# Antibody side chains against a DUF2249 protein

The target is a DUF2249 domain-containing protein from Gammaproteobacteria.

Target sequence (residues unprefixed): MELDVSELEPCEPMMQIRAALEQLTVGESLVVYHRMEPVLLYPTLEQHGFSWRCETGVSHPVKLTIWRSA

Starting Fv (heavy chain H:, light chain L:, each numbered sequentially): VH: EVQLVESGGGLIQPGGSLRLSCAASGFTIRDFLMSWVRQAPGKGLEWVSVILFEGLTVYADSVKGRFTISRDNSKNTLYLQMSSLRAEDTAVYYCARLDDSFLGYWGQGTMVTVSS VL: DIQMTQSPFTLSASVGDRVTITCRASQSVRNNLNWYQQKPGKAPKLLIYAASTLQSGVPSRFSGSESGTDFTLTISSLQPEDFATYYCQQMRNFPLTFGQGTKVEIK

In silico complex, binder last:
């Protein structure tokens, strides 16, 4: 599952990421392309049993991959 | 139009308590991350606290255990409950809305003076 | 904690000058760096987020750049309304620290 939020208006990225996470199943990954690392989302991800990896410098400033921890 | 209006500042003695309010309009406070930032007279900006989704909160070490950030979604209002106040807590306190990872909207601030 | 060190603390300039303000992070903050402008008696106003993205409604004479842990705010041609104090802020790790500010004064 891929989601490009890098050109969205402020607050739209967070809403779309949270909506996509509600649909995410075990064994599936969400790949998010973003203009800025959404560090303030991470405590919520941890609380809800998600793991993530953030990479920089490919096609977008931020590539964030999110999956269920198990 | 997004607006944030702080209130509840005033003069208080050391060790006292005070609750700041931030009335939000033009958006639903539940849908956003919200923060308090303070500025001592003649000094720079200092981040105080943030309230995240689902009631998660993070505090600066200087206020941890003494301040509590909260919101009342039915009143569209953010709060900062301050206790065990010290002279170094003297500052203008700003309420701000986080747009993803930046403070996009700020109130005009409310002054808290902690003095004997 | 990540310390943000701004320089200079105070800068005197004339209208029309190119002004450069530097902010150094004590460790990598990637592009999680914002710039704010504050005029006396007013709340701060966001200028730039993600190191180089200009906020809507901010004049194009403002720009931001980064090199490693060094961040620069540039005003290409200083205007009378730009006399203010400028703050950087990192949003990479808690606590969400600001630089100490740079006051831009009229020469």
């Amino acid at each position: 599952m891929e989601l490009d939020v890098s050109e969205l208006e402020p607050c739209e990225p967070m809403m779309q990421i949270r909506a996509a996470l509600e649909q995410l199943t075990v064994g599936e990954s969400l790949v998010v392309y973003h203009r800025m690392e959404p560090v303030l989302l991470y405590p919520t991800l941890e609380q809800h049993g998600f793991s993530w990896r953030c990479e920089t410098g490919v096609s977008h400033p931020v590539k964030l991959t999110i999956w269920r921890s198990a | 139009e997004v607006q944030l209006v702080e209130s509840g500042g005033g003069l208080i003695q050391p060790g006292g308590s005070l609750r700041l309010s931030c009335a939000a309009s033009g958006f639903t406070i539940r849908d956003f991350l919200m923060s308090w930032v303070r500025q001592a007279p003649g000094k720079g900006l200092e981040w105080v606290s943030v309230i995240l989704f689902e009631g998660l909160t993070v505090y600066a070490d200087s206020v941890k255990g003494r301040f509590t950030i909260s919101r009342d979604n039915s009143k569209n209002t953010l709060y900062l409950q301050m206790s065990s106040l010290r002279a170094e807590d003297t500052a203008v306190y700003y309420c701000a809305r986080l747009d993803d990872s930046f403070l996009g909207y700020w109130g005009q601030g409310t002054m808290v003076t902690v003095s004997s | 904690d990540i310390q943000m060190t701004q320089s200079p603390f105070t800068l005197s300039a004339s209208v029309g000058d190119r002004v450069t303000i530097t902010c150094r992070a004590s460790q990598s903050v990637r592009n999680n760096l914002n710039w704010y402008q504050q005029k006396p008696g007013k709340a701060p106003k966001l200028l730039i987020y993600a190191a180089s993205t200009l906020q809507s409604g901010v004049p194009s004479r403002f720009s931001g750049s980064e090199s490693g842990t060094d961040f620069t705010l540039t005003i290409s041609s200083l205007q009378p309304e730009d006399f203010a104090t400028y703050y950087c802020q990192q949003m990479r790790n808690f606590p969400l620290t600001f630089g100490q500010g740079t006051k831009v004064e009229i020469k």

All structures and outcomes here are computed predictions, and none has been confirmed by experiment.

## The heavy-chain loops and CDR-L1

Round 1 takes the starting design as its baseline. H:L52 packs against P43, H:E54 hydrogen-bonds to H48, and H:S101 touches M36. What follows from L to V at position H:52, E to Q at H:54 and S to W at H:101?

Result: A large predicted loss. H:V52 only grazes T44, H:Q54 meets H48 without the hydrogen bond, and H:W101 spreads over P13, H34 and M36. The added ring apparently cannot offset the lost interactions, or is itself too bulky.

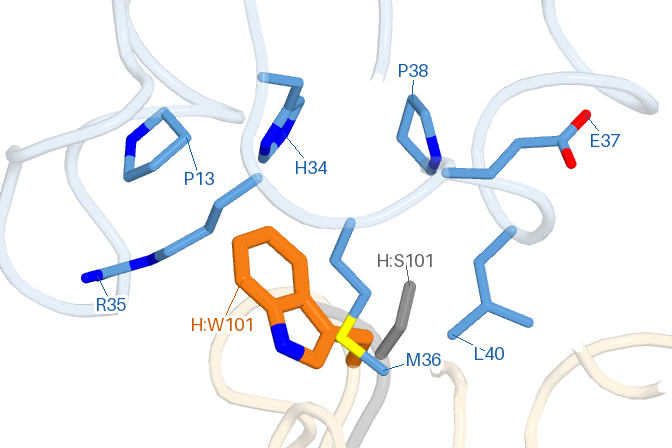
S to W at position H:101, old side chain gray and new orange, with target P13, H34 and M36 in blue. In every panel, a dashed line is a polar contact in that particular model; the text goes by what most predictions agree on, which may be fewer bonds.

Round 2. H:F53 lies against M14 and R18, H:L56 against P43 and Q47, and H:D100 touches P13 while hydrogen-bonding to C11's backbone. How do F to W at position H:53, L to V at H:56 and D to E at H:100 fare?

Result: This is expected to be a weaker binder. H:W53 and H:V56 add T44, but H:E100 bonds to H34 instead of C11, and H:E54 loses its H48 bond. Glutamate may be too long for the backbone site.

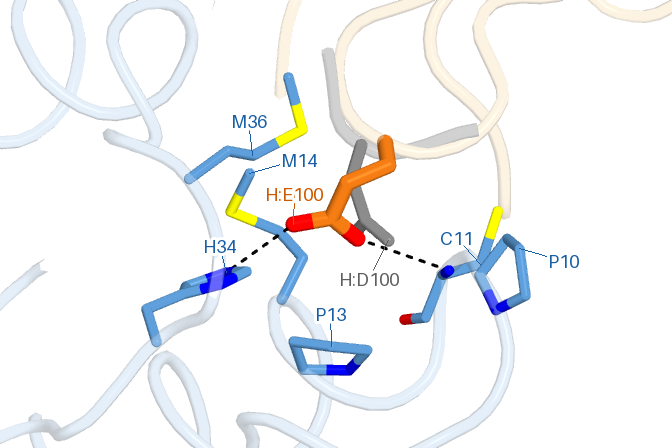
D to E at position H:100, with target C11, P13 and H34.

Round 3. H:E54 bonds to H48, while L:N32 touches M36 and bonds to E37's backbone. What about E to D at position H:54 with N to Y at L:32?

Result: A much weaker binder is expected. No reliable pose emerges, so contacts cannot explain it.

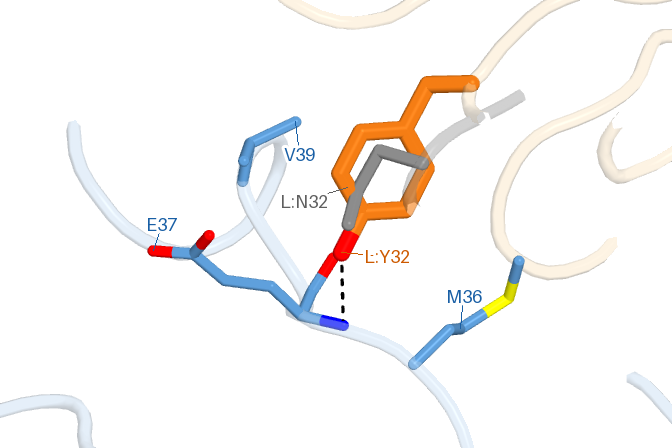
N to Y at position L:32, with target M36, E37 and V39.

Round 4. H:L56 contacts P43 and Q47, H:G104 has no stable contact, and L:R30 touches T56 and forms a salt bridge with E37. What comes of L to I at position H:56, G to A at H:104 and R to K at L:30?

Result: Predicted binding is essentially unchanged, and the baseline stays. H:I56 adds T44, L:K30 keeps only the bridge, and H:E54's hydrogen bond goes. These differences may cancel.

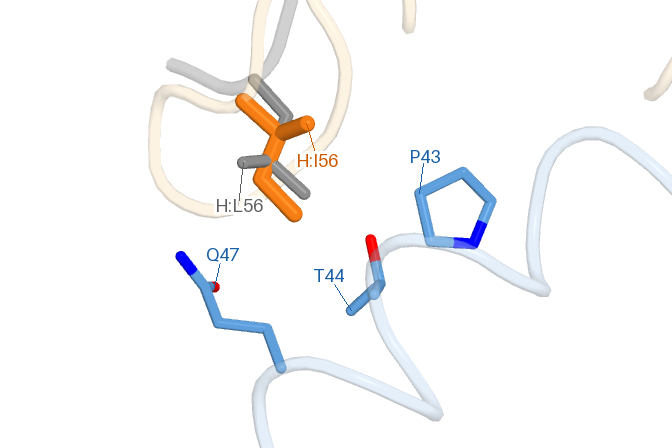
L to I at position H:56, with target P43, T44 and Q47.

Round 5. H:R30 lacks a stable contact, H:E54 bonds to H48, and H:S101 touches M36. How does the design respond to R to S at position H:30, E to G at H:54 and S to N at H:101?

Result: A predicted gain, and all three replacements enter the baseline. H:N101 keeps M36 and bonds to E37's backbone, H:G54 brushes Q47 and H48, and H:S30 stays unengaged. Glycine may let the loop settle, since H:F53's backbone now bonds to T44, but no replacement can be credited alone.

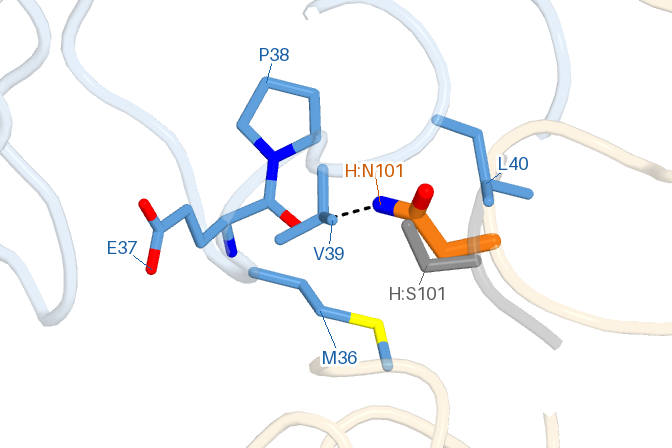
S to N at position H:101, with target M36 and E37.

Round 6. H:D31 grazes R18, H:D99 rests on C11, and L:R30 engages E37 and T56. What happens with D to G at position H:31, D to S at H:99 and R to K at L:30?

Result: The predicted loss is large. H:G31's backbone bonds to R18 and L:K30 retains only E37, while H:S99 merely skims P10 and C11. Looser packing at C11, or removing an acid near R18, could be responsible.

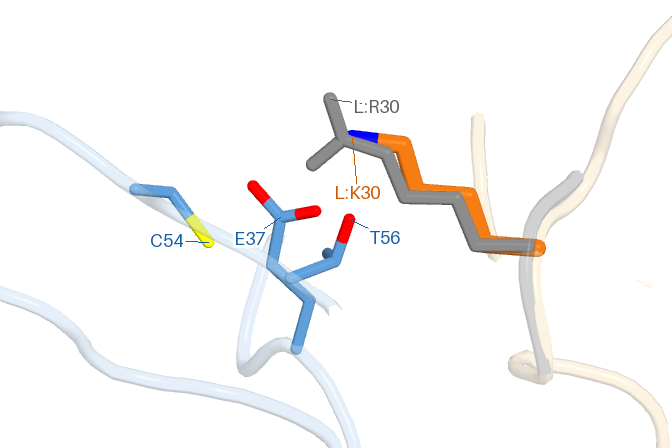
R to K at position L:30, with target E37 and T56.

## The surface from R35 to Q47

Round 7. H:L56 covers P43 and Q47, and H:L98 scarcely reaches L40. What does L to I at both positions H:56 and H:98 do?

Result: The design is expected to be a stronger binder and becomes the baseline. H:I56 keeps the same partners and H:I98 packs against L40, although H:N101 loses its E37 bond. Isoleucine's branching may fit this hydrophobic patch better.

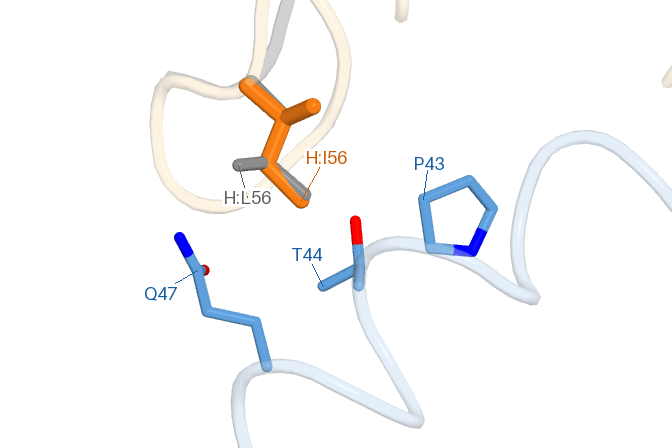
L to I at position H:56, with target P43 and Q47.

Round 8. L:N31 bonds to R35's backbone and touches M36, while L:L96 grazes L40. How do N to Y at position L:31 and L to F at L:96 compare?

Result: They bring a predicted loss. L:Y31 contacts M36 and P61, and L:F96 reaches L40, but R35 loses its bonds to L:31 and L:Y49. The extra packing seemingly fails to compensate.

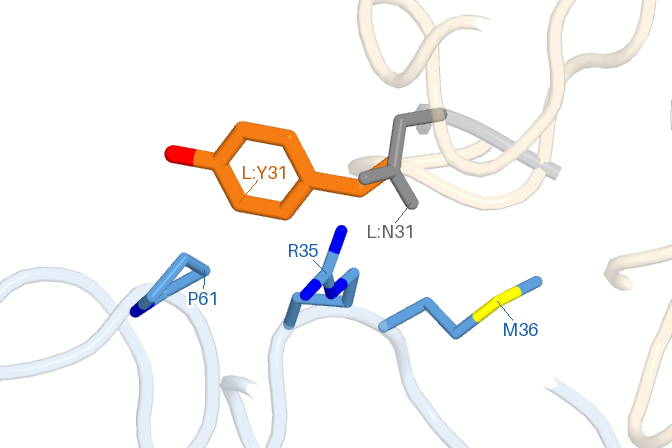
N to Y at position L:31, with target R35, M36 and P61.

Round 9. H:F53 contacts M14, R18 and T44, L:R92 pairs with E37 and touches V39, and L:L96 grazes L40. What follows from F to K at position H:53, R to Y at L:92 and L to I at L:96?

Result: A much weaker binder is expected. H:K53 leaves M14 and sits near the like-charged R18, L:Y92 keeps only V39, and L:I96 disengages. Repulsion and the missing salt bridge probably both contribute.

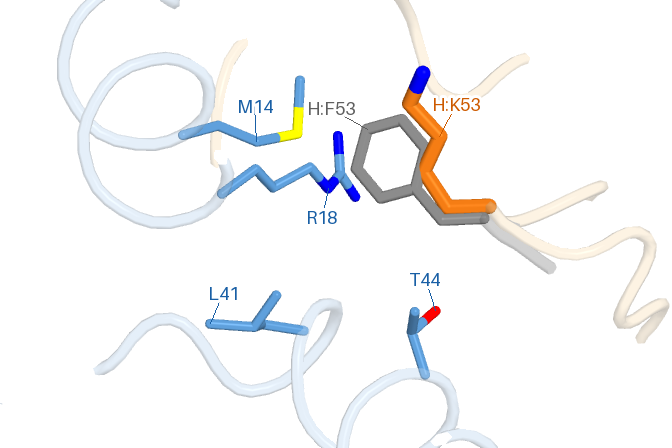
F to K at position H:53, with target M14, R18 and T44.

Round 10. H:N101 touches M36 and L40, L:Q55 skims P10, and L:F94 rests on L40. What about N to V at position H:101, Q to N at L:55 and F to D at L:94?

Result: A predicted loss. H:V101 retains only M36, and neither L:N55 nor L:D94 holds a contact. A short, charged aspartate is probably a poor partner for nonpolar L40.

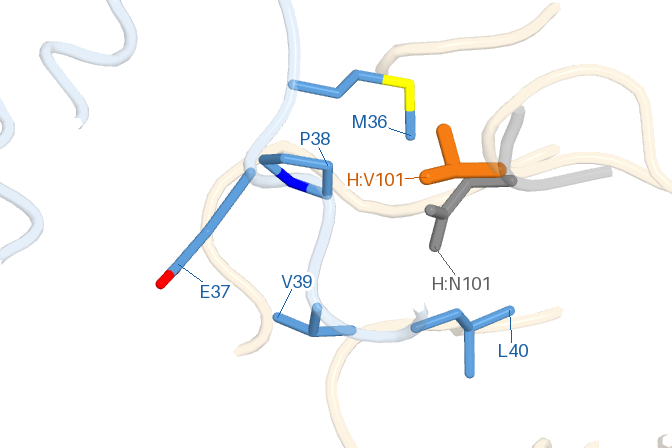
N to V at position H:101, with target M36 and L40.

Round 11. H:L33 and L:F94 both contact L40, while L:N32 now only brushes M36, E37 and V39. How do L to I at position H:33, N to H at L:32 and F to L at L:94 fare?

Result: Together they give a predicted gain and join the baseline. H:I33 and L:L94 keep L40, L:M91 also reaches it, and L:H32 packs against M36, E37 and V39. The compact ring may fill space that asparagine left open, though its contribution is not isolated.

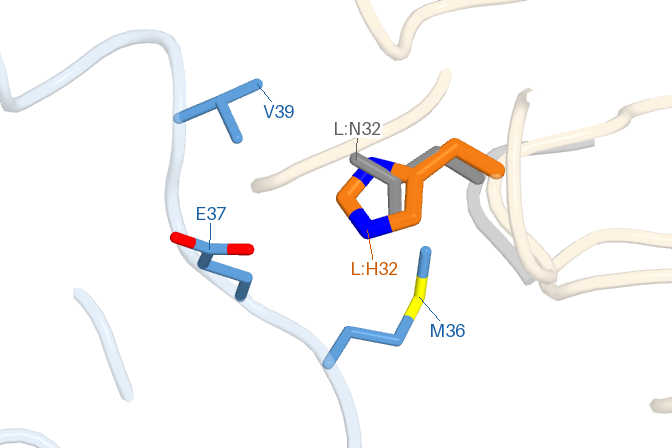
N to H at position L:32, with target M36, E37 and V39.

## The P10 to R18 stretch and neighbouring contacts

Round 12. H:D99 touches C11, H:N101 touches M36, and L:M91 touches L40. What comes of D to R at position H:99, N to F at H:101 and M to W at L:91?

Result: A large loss is predicted. H:R99 adds P10, H:F101 adds P38 and L40, and L:W91 shifts to M36 and V39. Meanwhile H:D100 loses its C11 packing and a bond to M14's backbone, suggesting that the bulk displaces CDR-H3.

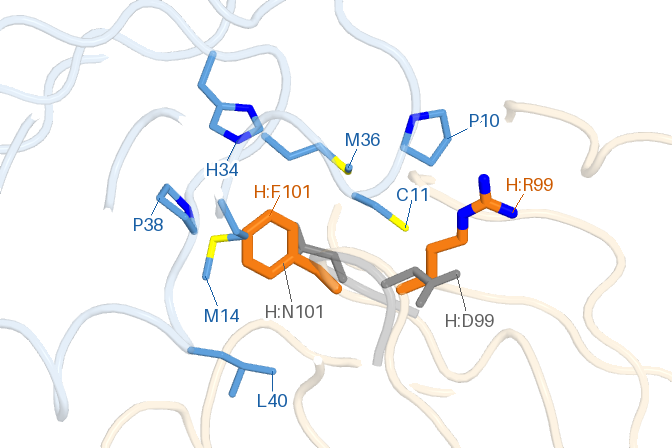
N to F at position H:101 and D to R at H:99, with target P10, C11, M36 and L40.

Round 13. H:F53 lies against M14, R18 and T44, and framework residue L:Y49 against P10. What happens with F to I at position H:53 and Y to M at L:49?

Result: This is expected to be a much weaker binder. H:I53 keeps the same partners, but L:M49 leaves P10 and only grazes R35, and H:D100 loses its M14 bond. The flat rings may help seat the antibody.

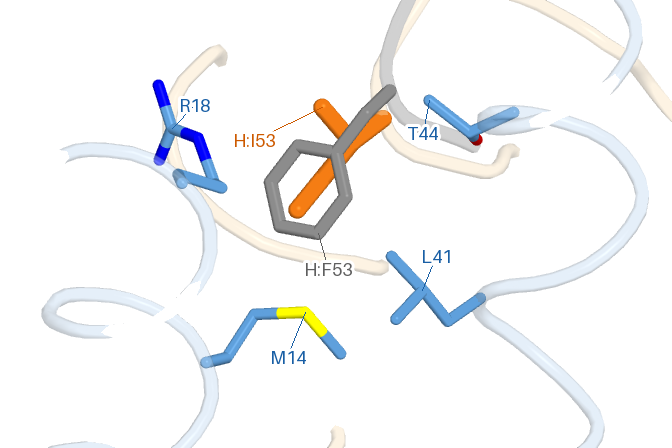
F to I at position H:53, with target M14, R18 and T44.

Round 14. H:I56 contacts P43 and Q47, L:R92 pairs with E37, and L:L94 touches L40. How do I to L at position H:56, R to Y at L:92 and L to F at L:94 compare?

Result: A weaker binder is expected. Both reversions keep their partners, whereas L:Y92 trades the salt bridge for V39 packing, a plausible cause. H:D100's M14 bond also disappears.

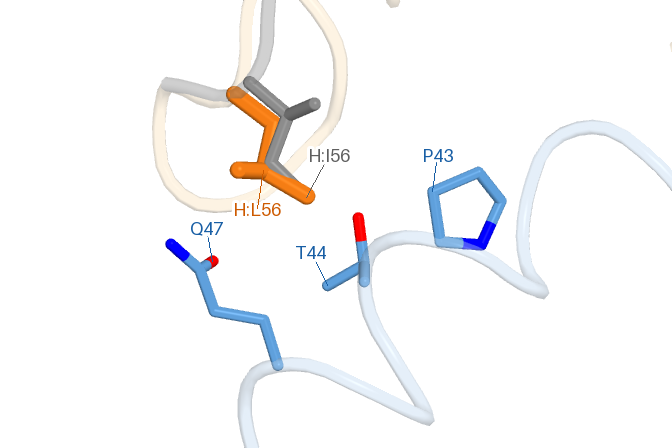
I to L at position H:56, with target P43 and Q47.

Round 15. H:F53 covers M14, R18 and T44, while H:D100 touches C11 and P13 and bonds to the C11 and M14 backbones. What about F to E at position H:53 with D to R at H:100?

Result: A large predicted loss, with no dependable pose to interpret. Chemically, arginine seems ill suited to replace aspartate as a hydrogen-bond acceptor.

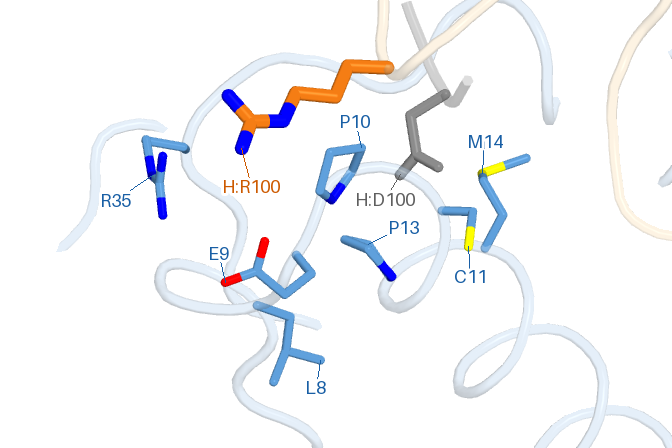
D to R at position H:100, with target C11, P13 and M14.

Round 16. H:F53 contacts M14, R18 and T44, and L:N31 now just skims R35 and M36. What follows from F to H at position H:53 and N to R at L:31?

Result: The design is expected to be a far weaker binder. H:H53 keeps M14 and R18 but loses T44, L:R31 only grazes M36, and H:D100's M14 bond goes. A smaller, more polar ring may fill this site poorly.

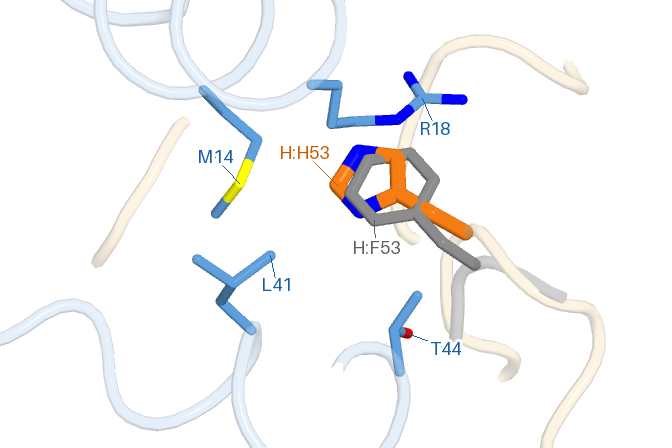
F to H at position H:53, with target M14, R18 and T44.

## The whole interface

The best design is that of round 11, which also carries the replacements from rounds 5 and 7. Its interface is modelled with confidence, and it is expected to be a much stronger binder than the start.

Final sequence: VH: EVQLVESGGGLIQPGGSLRLSCAASGFTISDFIMSWVRQAPGKGLEWVSVILFGGITVYADSVKGRFTISRDNSKNTLYLQMSSLRAEDTAVYYCARIDDNFLGYWGQGTMVTVSS VL: DIQMTQSPFTLSASVGDRVTITCRASQSVRNHLNWYQQKPGKAPKLLIYAASTLQSGVPSRFSGSESGTDFTLTISSLQPEDFATYYCQQMRNLPLTFGQGTKVEIK

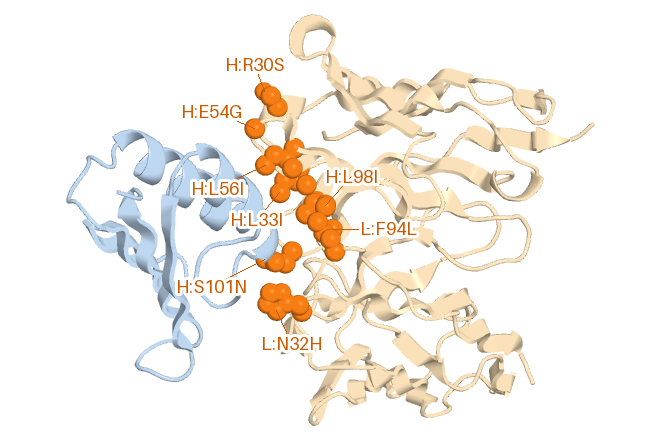
The final complex, with the target pale blue, the binder pale orange and side chains that differ from the start as orange spheres.

Replacements always came in groups, so single-position preferences are inferences. The predictions favor aliphatic side chains around target L40 (H:I33, H:I98, L:M91, L:L94) and P43 (H:L52, H:I56). They favor phenylalanine at H:53 against M14, R18 and T44, with glycine beside it at H:54, and aromatic H:F32, H:F102 and L:Y49 along P10 and C11.

Among polar residues, they favor a short acid at H:100 for the C11 and M14 backbones, positive charges at L:30 and L:92 for E37, and moderately sized H:N101 and L:H32 beside M36.

They disfavor replacing H:F53, H:D99 or H:D100, removing the L:R92 salt bridge, placing an acid beside L40, and putting large aromatics at H:101, even when these touch more of the target.